Side-chain changes in a minibinder against the toxin RelE

A phenylalanine stood out among the charged side chains on one helical face of the target, the addiction module toxin RelE from Pseudomonadota. A 92-residue minibinder was modelled across this face. All structures and binding outcomes described here were computed, not measured.

Target sequence: MRLDWSVLAVADRERIFDYVATDNPRAAVALDERIEQHVEVLLAFPESGRPGRVEGTRELIVGGTPYIAAYRIDSRAIRILRILHMSQLWPDGLP

Starting binder: SERARLAFLFLLLLGEFRNRNPGVDHAEIREVARAVRAYYLDGDDAGLERRIASIRSRRLRDFVRAALDSGFEFERMPPDLQDIYRAVREGR

That phenylalanine, target Phe17, met Arg5 and Phe8 of binder helix 1. From binder helix 2, Arg37 paired with target Glu33, Leu41 rested on target Val29, and Asp42 paired with target Arg26. Each mutant was made from, and compared with, the best design so far, called the parent.

1. L11R with H26R gave a large predicted gain. In binder helix 1, Leu11 had only grazed target Val29, whereas Arg11 lay against target Asp32 and Glu33 and formed salt bridges with Asp32 and Glu36. This acidic cluster apparently outweighed the like charge of nearby target Arg13. In helix 2, the binder's new Arg26 took over from Arg30 in pairing with target Glu40. Either change may have helped, and both were carried forward.

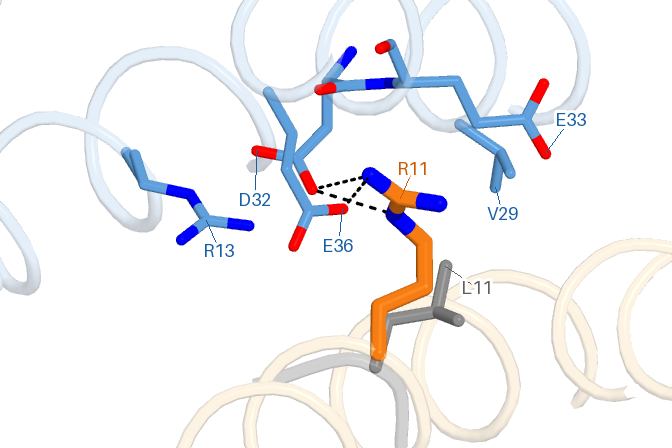
L11R beside target Arg13, Val29, Asp32, Glu33 and Glu36, with the old side chain gray, the new one orange and target residues blue. Only one of the repeated predictions is pictured each time, with dashes for its possible hydrogen bonds; a bond that most other predictions lack is treated as absent in the text.

2. The L41F, R92E mutant was predicted to bind much more weakly and was discarded. Binder Leu41 had nestled against target Arg26 and Val29, with a backbone hydrogen bond to the arginine. Phe41 also reached target Pro25 but lost that bond, perhaps because the ring fitted poorly. At the binder's tail, Glu92 gave up faint contacts with target Asp4 and Val7.

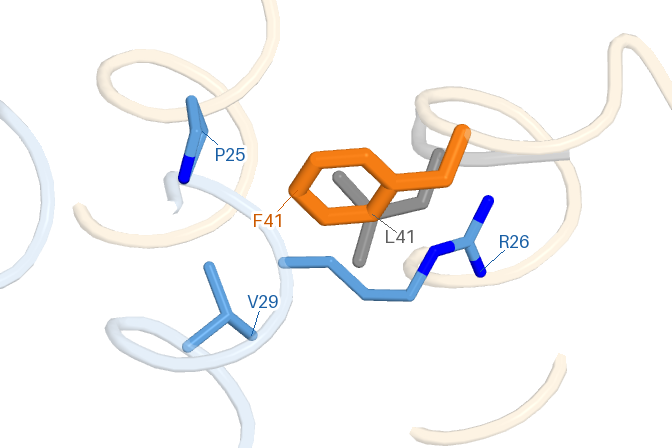
L41F with target Pro25, Arg26 and Val29.

3. E73D plus V88I was predicted to be neutral, so the parent stayed. Binder loop position 73 had no lasting target contact with either acid, and Ile88 in helix 5 skimmed target Val10 as valine had. The salt bridge from binder Arg26 to target Glu40 disappeared, suggesting that it mattered little.

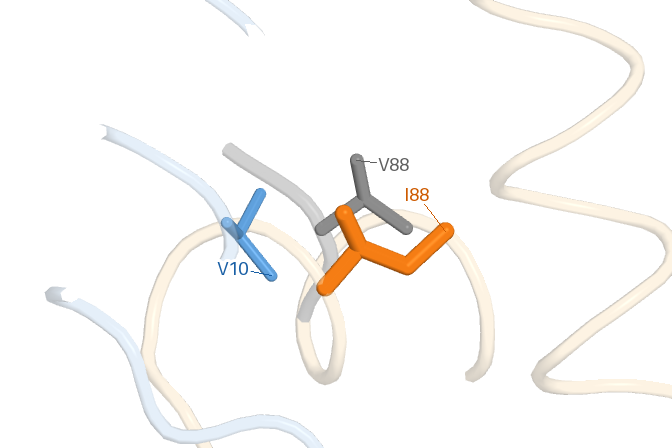
V88I next to target Val10.

4. With R5Y and R89M, predicted binding was improved. Binder Arg5 had formed salt bridges with target Glu14 and Asp18. Tyr5 instead hydrogen-bonded to Glu14 and remained against target Phe17, plausibly a good neighbour for an aromatic ring. In binder helix 5, Met89 exchanged a salt bridge to Glu14 for a light touch. Exposed salt bridges can be worth little, since water competes for both charges. This mutant became the parent.

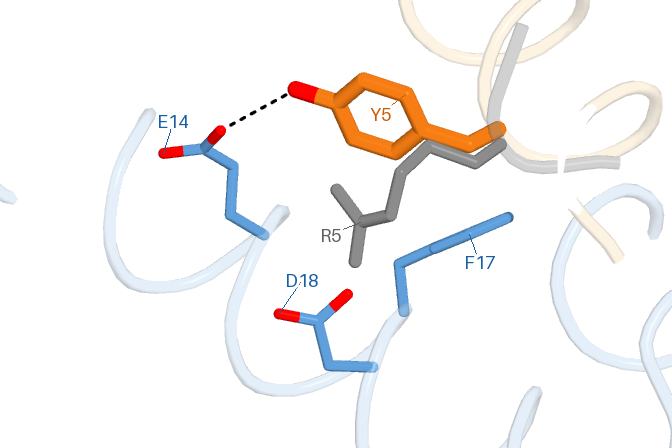
R5Y with target Glu14, Phe17 and Asp18.

5. Combining Y5R with R11E produced a large predicted loss, and neither was kept. Binder Arg5 regained its salt bridge to target Asp18 at the expense of tyrosine's hydrogen bond. Binder Glu11 lost the salt bridges to the acidic cluster and put a negative charge near target Glu33 and Glu36. Repulsion was a likely cause, although the reversion may have contributed.

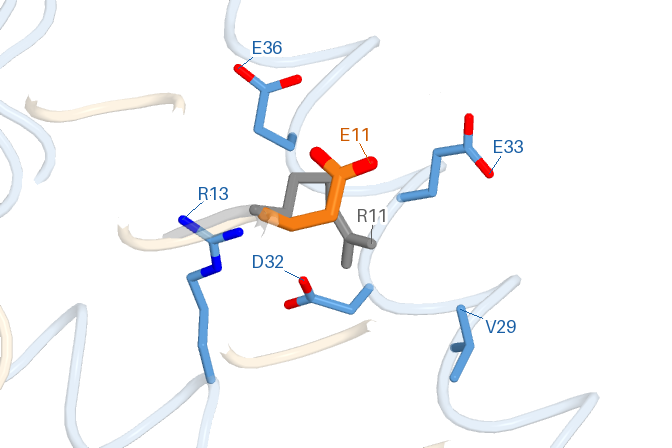
R11E among target Arg13, Val29, Asp32, Glu33 and Glu36.

6. R11E paired with G91P greatly underperformed in silico and was dropped. The binder could not be placed reliably, leaving its new contacts unknown. Binder Gly91 had only brushed target Val7, so the charge reversal facing the acidic cluster seemed the likelier cause, though proline could also have strained the backbone.

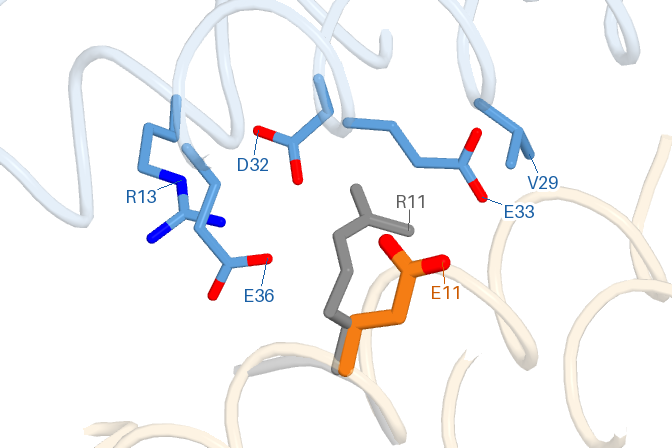
R11E superimposed on the parent's pose, with target Arg13, Val29, Asp32, Glu33 and Glu36.

7. R26E and M89G together were predicted to be deleterious, and the parent was retained. Binder Arg26 and Met89 had lightly touched target Leu43 and Glu14, respectively, and their replacements made no steady contact. Binder Leu12 also parted from target Arg13, and binder Asn19 from target Arg2. An acid in the vicinity of target Glu40, or a flexible glycine in helix 5, may have loosened the fit.

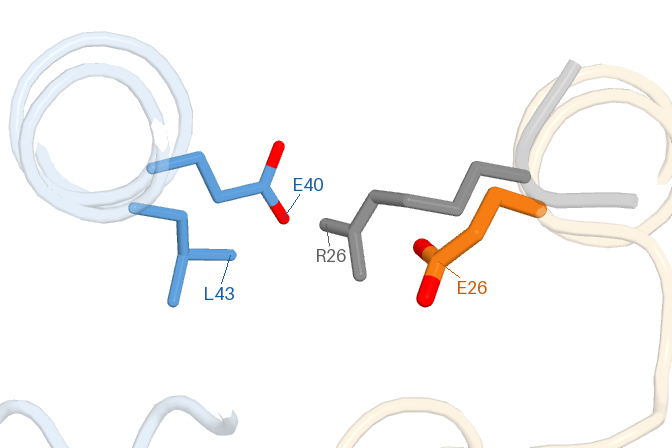
Binder change R26E with target Glu40 and Leu43.

8. For R11E with N19E, predicted binding was sharply reduced, and the pair was rejected. No dependable model of the complex emerged. In the parent, binder Asn19 had lain against target Arg2 and hydrogen-bonded to the backbone of target Leu3. The changes may therefore have disturbed two attachments of helix 1, at this strand and at the acidic cluster.

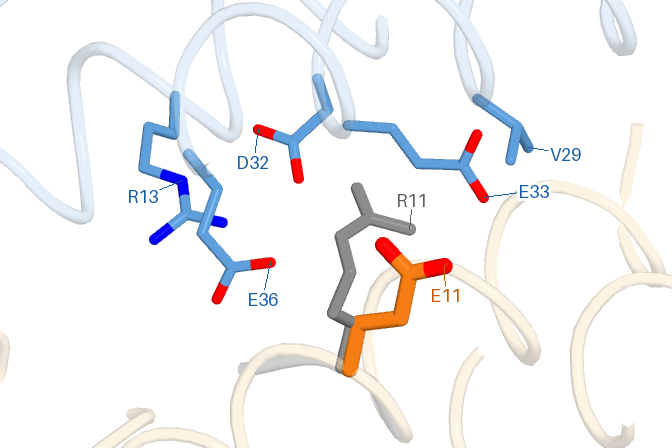
R11E in this mutant, overlaid on the parent's pose near target Arg13, Val29, Asp32, Glu33 and Glu36.

9. The helix 2 changes R37E and L41R were predicted to be strongly deleterious and were not adopted. Binder Glu37 faced target Glu33 with a like charge where there had been a salt bridge. Binder Arg41 kept the backbone hydrogen bond to target Arg26, but neither new residue covered target Val29. Both repulsion and lost hydrophobic packing probably counted.

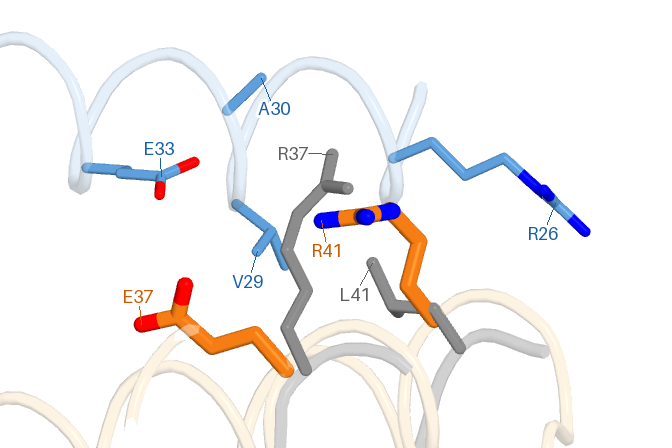
R37E and L41R with target Arg26, Val29, Ala30 and Glu33.

10. V88N with R92W brought a large predicted loss, leaving the parent in place. Binder Asn88 still grazed target Val10, and position 92 had no stable contact before or after, so the contacts did not explain the result. Asparagine, which is polar and a poor helix former, might have unsettled helix 5.

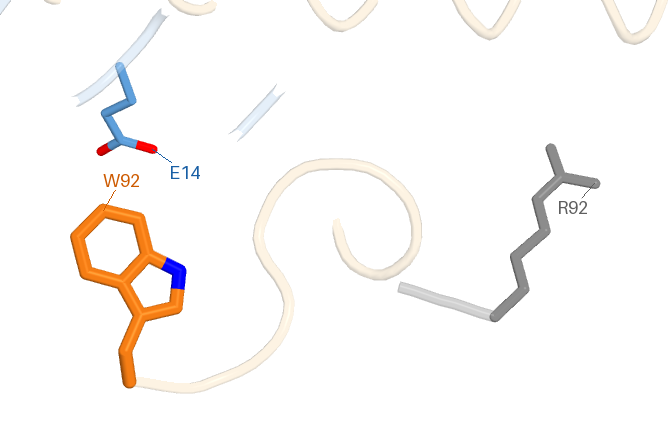
R92W and target Glu14, with the parent overlaid on the mutant's pose.

11. The mutant carrying F8W and G91F was predicted to bind far more weakly and was set aside. Binder Phe8 had sat among target Arg13, Glu14, Phe17 and Asp32. Trp8 kept these neighbours and added a hydrogen bond to Asp32, while binder Phe91 settled on target Val7. However, binder Tyr5 lost its hydrogen bond to Glu14, hinting that the larger indole crowded the site.

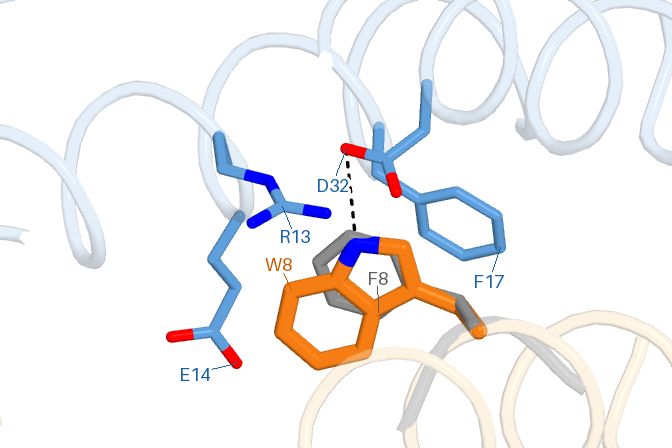
F8W amid target Arg13, Glu14, Phe17 and Asp32.

12. M89Y and G91L left predicted binding essentially unchanged and were not carried forward. Binder Tyr89 leaned on target Val10 and Glu14 and hydrogen-bonded to the latter, while binder Leu91 lost glycine's marginal contact with target Val7. Either the added contacts at this edge were worth little, or the changes offset each other.

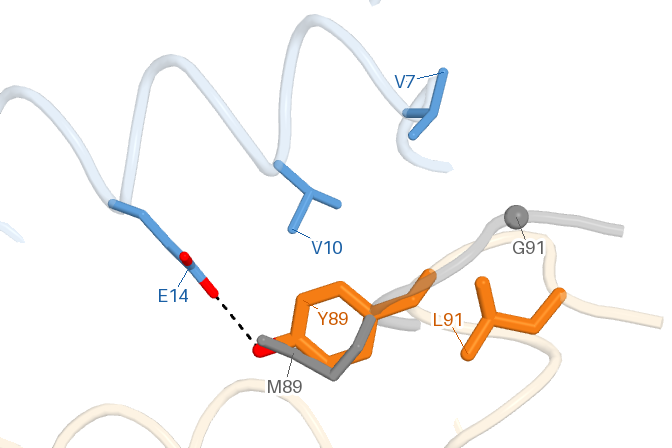
M89Y and G91L with target Val7, Val10 and Glu14.

13. E16W with R92D underperformed in silico, so the parent remained. In helix 1, binder Glu16 had lightly touched target Arg2, whereas Trp16 lay against target Trp5. Binder position 92 stayed out of contact. The aromatic pairing may not have repaid the loss of a weak charge attraction, but the contacts gave no firm explanation.

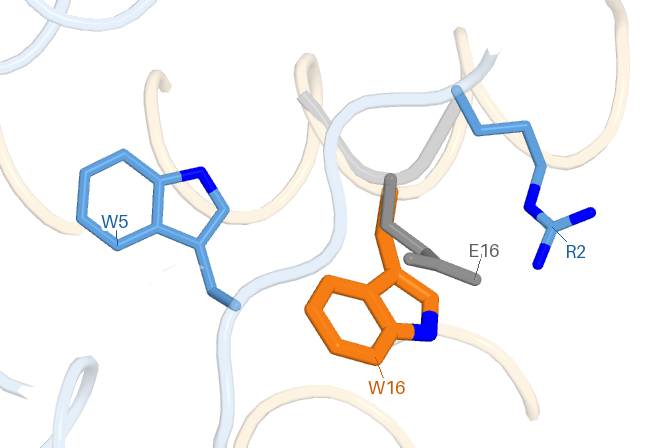
E16W with target Arg2 and Trp5.

14. R34K and A53R were predicted to be neutral as a pair and were not kept. These positions, in binder helices 2 and 3, made no persistent contact with the target in either design, which probably explained their tolerance.

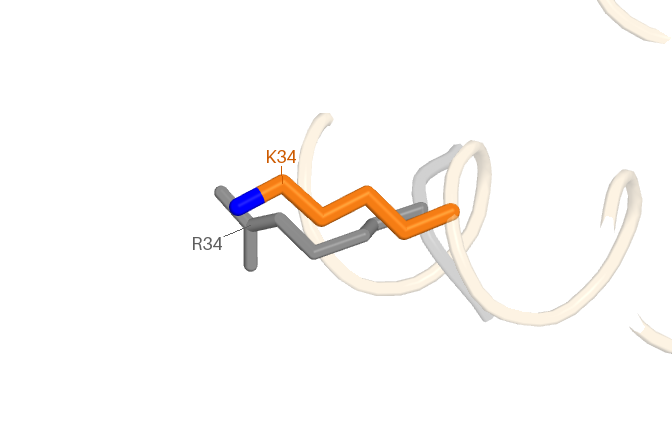
R34K, with no target residue near enough to draw.

15. Y5R together with N19S greatly reduced predicted binding, and the parent stood. Binder Arg5 again swapped the hydrogen bond to target Glu14 for a salt bridge to Asp18. Binder Ser19 hydrogen-bonded to target Asp4 but, perhaps being too short, lost the hold on target Arg2 and the Leu3 backbone. The two effects could not be separated.

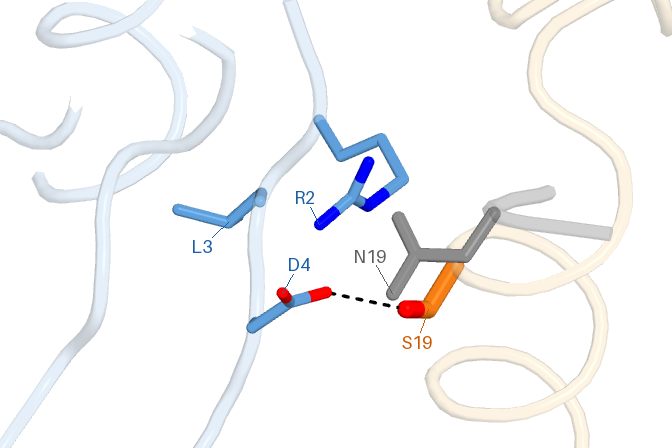
N19S beside target Arg2, Leu3 and Asp4.

16. F8V with V88A was predicted to be highly deleterious and was abandoned. The mutant had no trustworthy placement on the target. Valine was probably too small to fill the space of binder Phe8 between target Arg13, Glu14, Phe17 and Asp32, and binder Ala88 offered less hydrophobic surface toward target Val10.

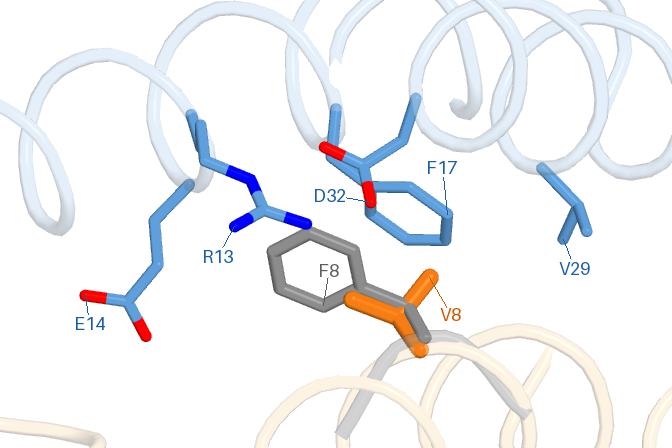
F8V superimposed on the parent's pose, with target Arg13, Glu14, Phe17, Val29 and Asp32.

17. The L6N, A7Y mutant was predicted to bind more tightly. In helix 1, binder Ala7 had scarcely reached target Val29. Tyr7 covered that valine and hydrogen-bonded to target Glu33, suiting a spot where nonpolar and acidic groups adjoined. Binder position 6 had no steady contact either way, so tyrosine was the likelier contributor, though it was not tested alone. Both changes entered the parent.

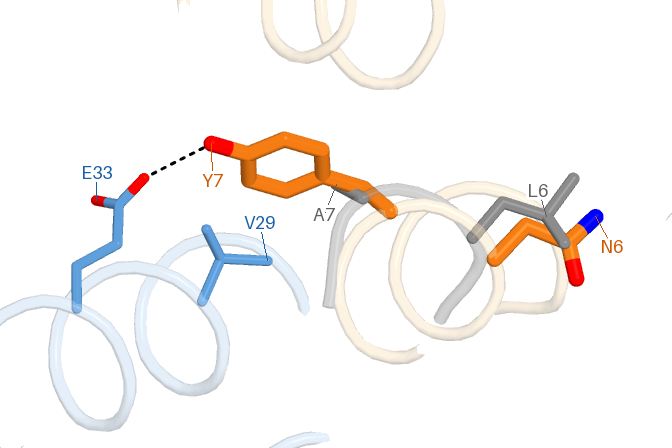
A7Y and L6N with target Val29 and Glu33.

18. R11Y plus E90G underperformed by a wide margin in silico and was discarded. Binder Tyr11 touched and hydrogen-bonded to target Glu36 but, being uncharged, could not replace arginine's salt bridges to Asp32 and Glu36. Binder Gly90 lost a slight contact with target Val7. The binder also shifted, separating its Ser1 from target Pro25, which suggested that Arg11 had helped to position helix 1.

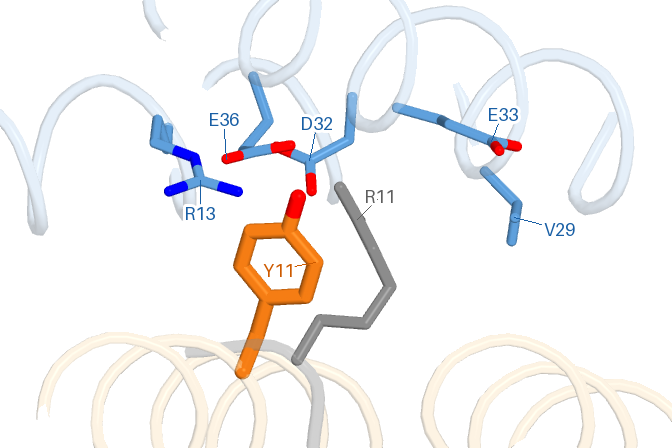
R11Y with target Arg13, Val29, Asp32, Glu33 and Glu36.

19. N19Q with D42P led to a large predicted loss and was not retained. The binder adopted a different pose, in which Gln19 made none of asparagine's contacts with target Arg2, Leu3 and Asp4, and Pro42 lacked the salt bridge to target Arg26. The longer amide may have mismatched the strand, or proline may have distorted helix 2.

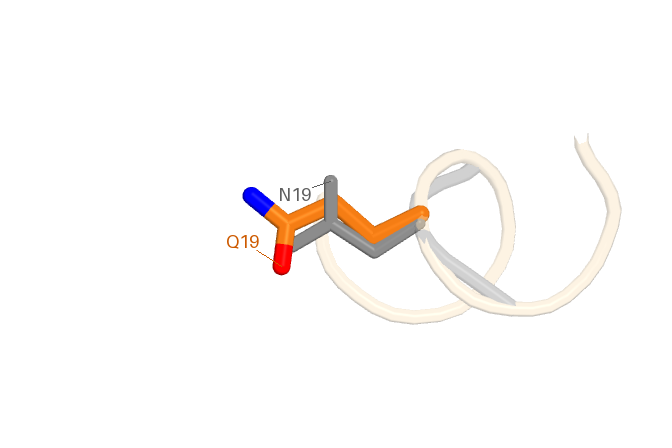
N19Q, with the parent overlaid on the mutant's pose and no target residue near enough to draw.

The best design was mutant 17, which carried R5Y, L6N, A7Y, L11R, H26R and R89M and was predicted to bind far more tightly than the starting binder.

Final binder: SERAYNYFLFRLLLGEFRNRNPGVDRAEIREVARAVRAYYLDGDDAGLERRIASIRSRRLRDFVRAALDSGFEFERMPPDLQDIYRAVMEGR

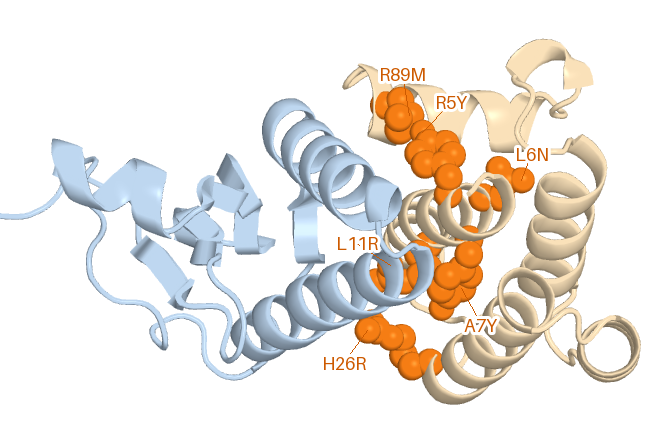
The final complex, with the target pale blue, the binder pale orange and side chains that differ from the start as orange spheres.

The predictions favored an interface carried mainly by binder helix 1. Arginine at 11 faced target Asp32, Glu33 and Glu36, and phenylalanine at 8 fitted beside target Phe17. Tyrosines at 5 and 7 each combined packing, on target Phe17 and Val29 respectively, with a hydrogen bond to a neighbouring glutamate, while asparagine at 19 held the target's first strand. In binder helix 2, the favored residues were arginine at 37 opposite target Glu33, leucine at 41 on target Val29, and aspartate at 42 opposite target Arg26.

Because changes came in pairs, the lessons for single positions remained inferences. Within that limit, the predictions favored avoiding acids at binder positions 11, 26 and 37, loss of the positive charge at 11, larger or smaller side chains at 8, substitutes at 19, 41 and 42, and small or polar residues at 88. Extra contacts alone brought no reliable predicted gain, and matching the target's local charge and shape appeared to matter more.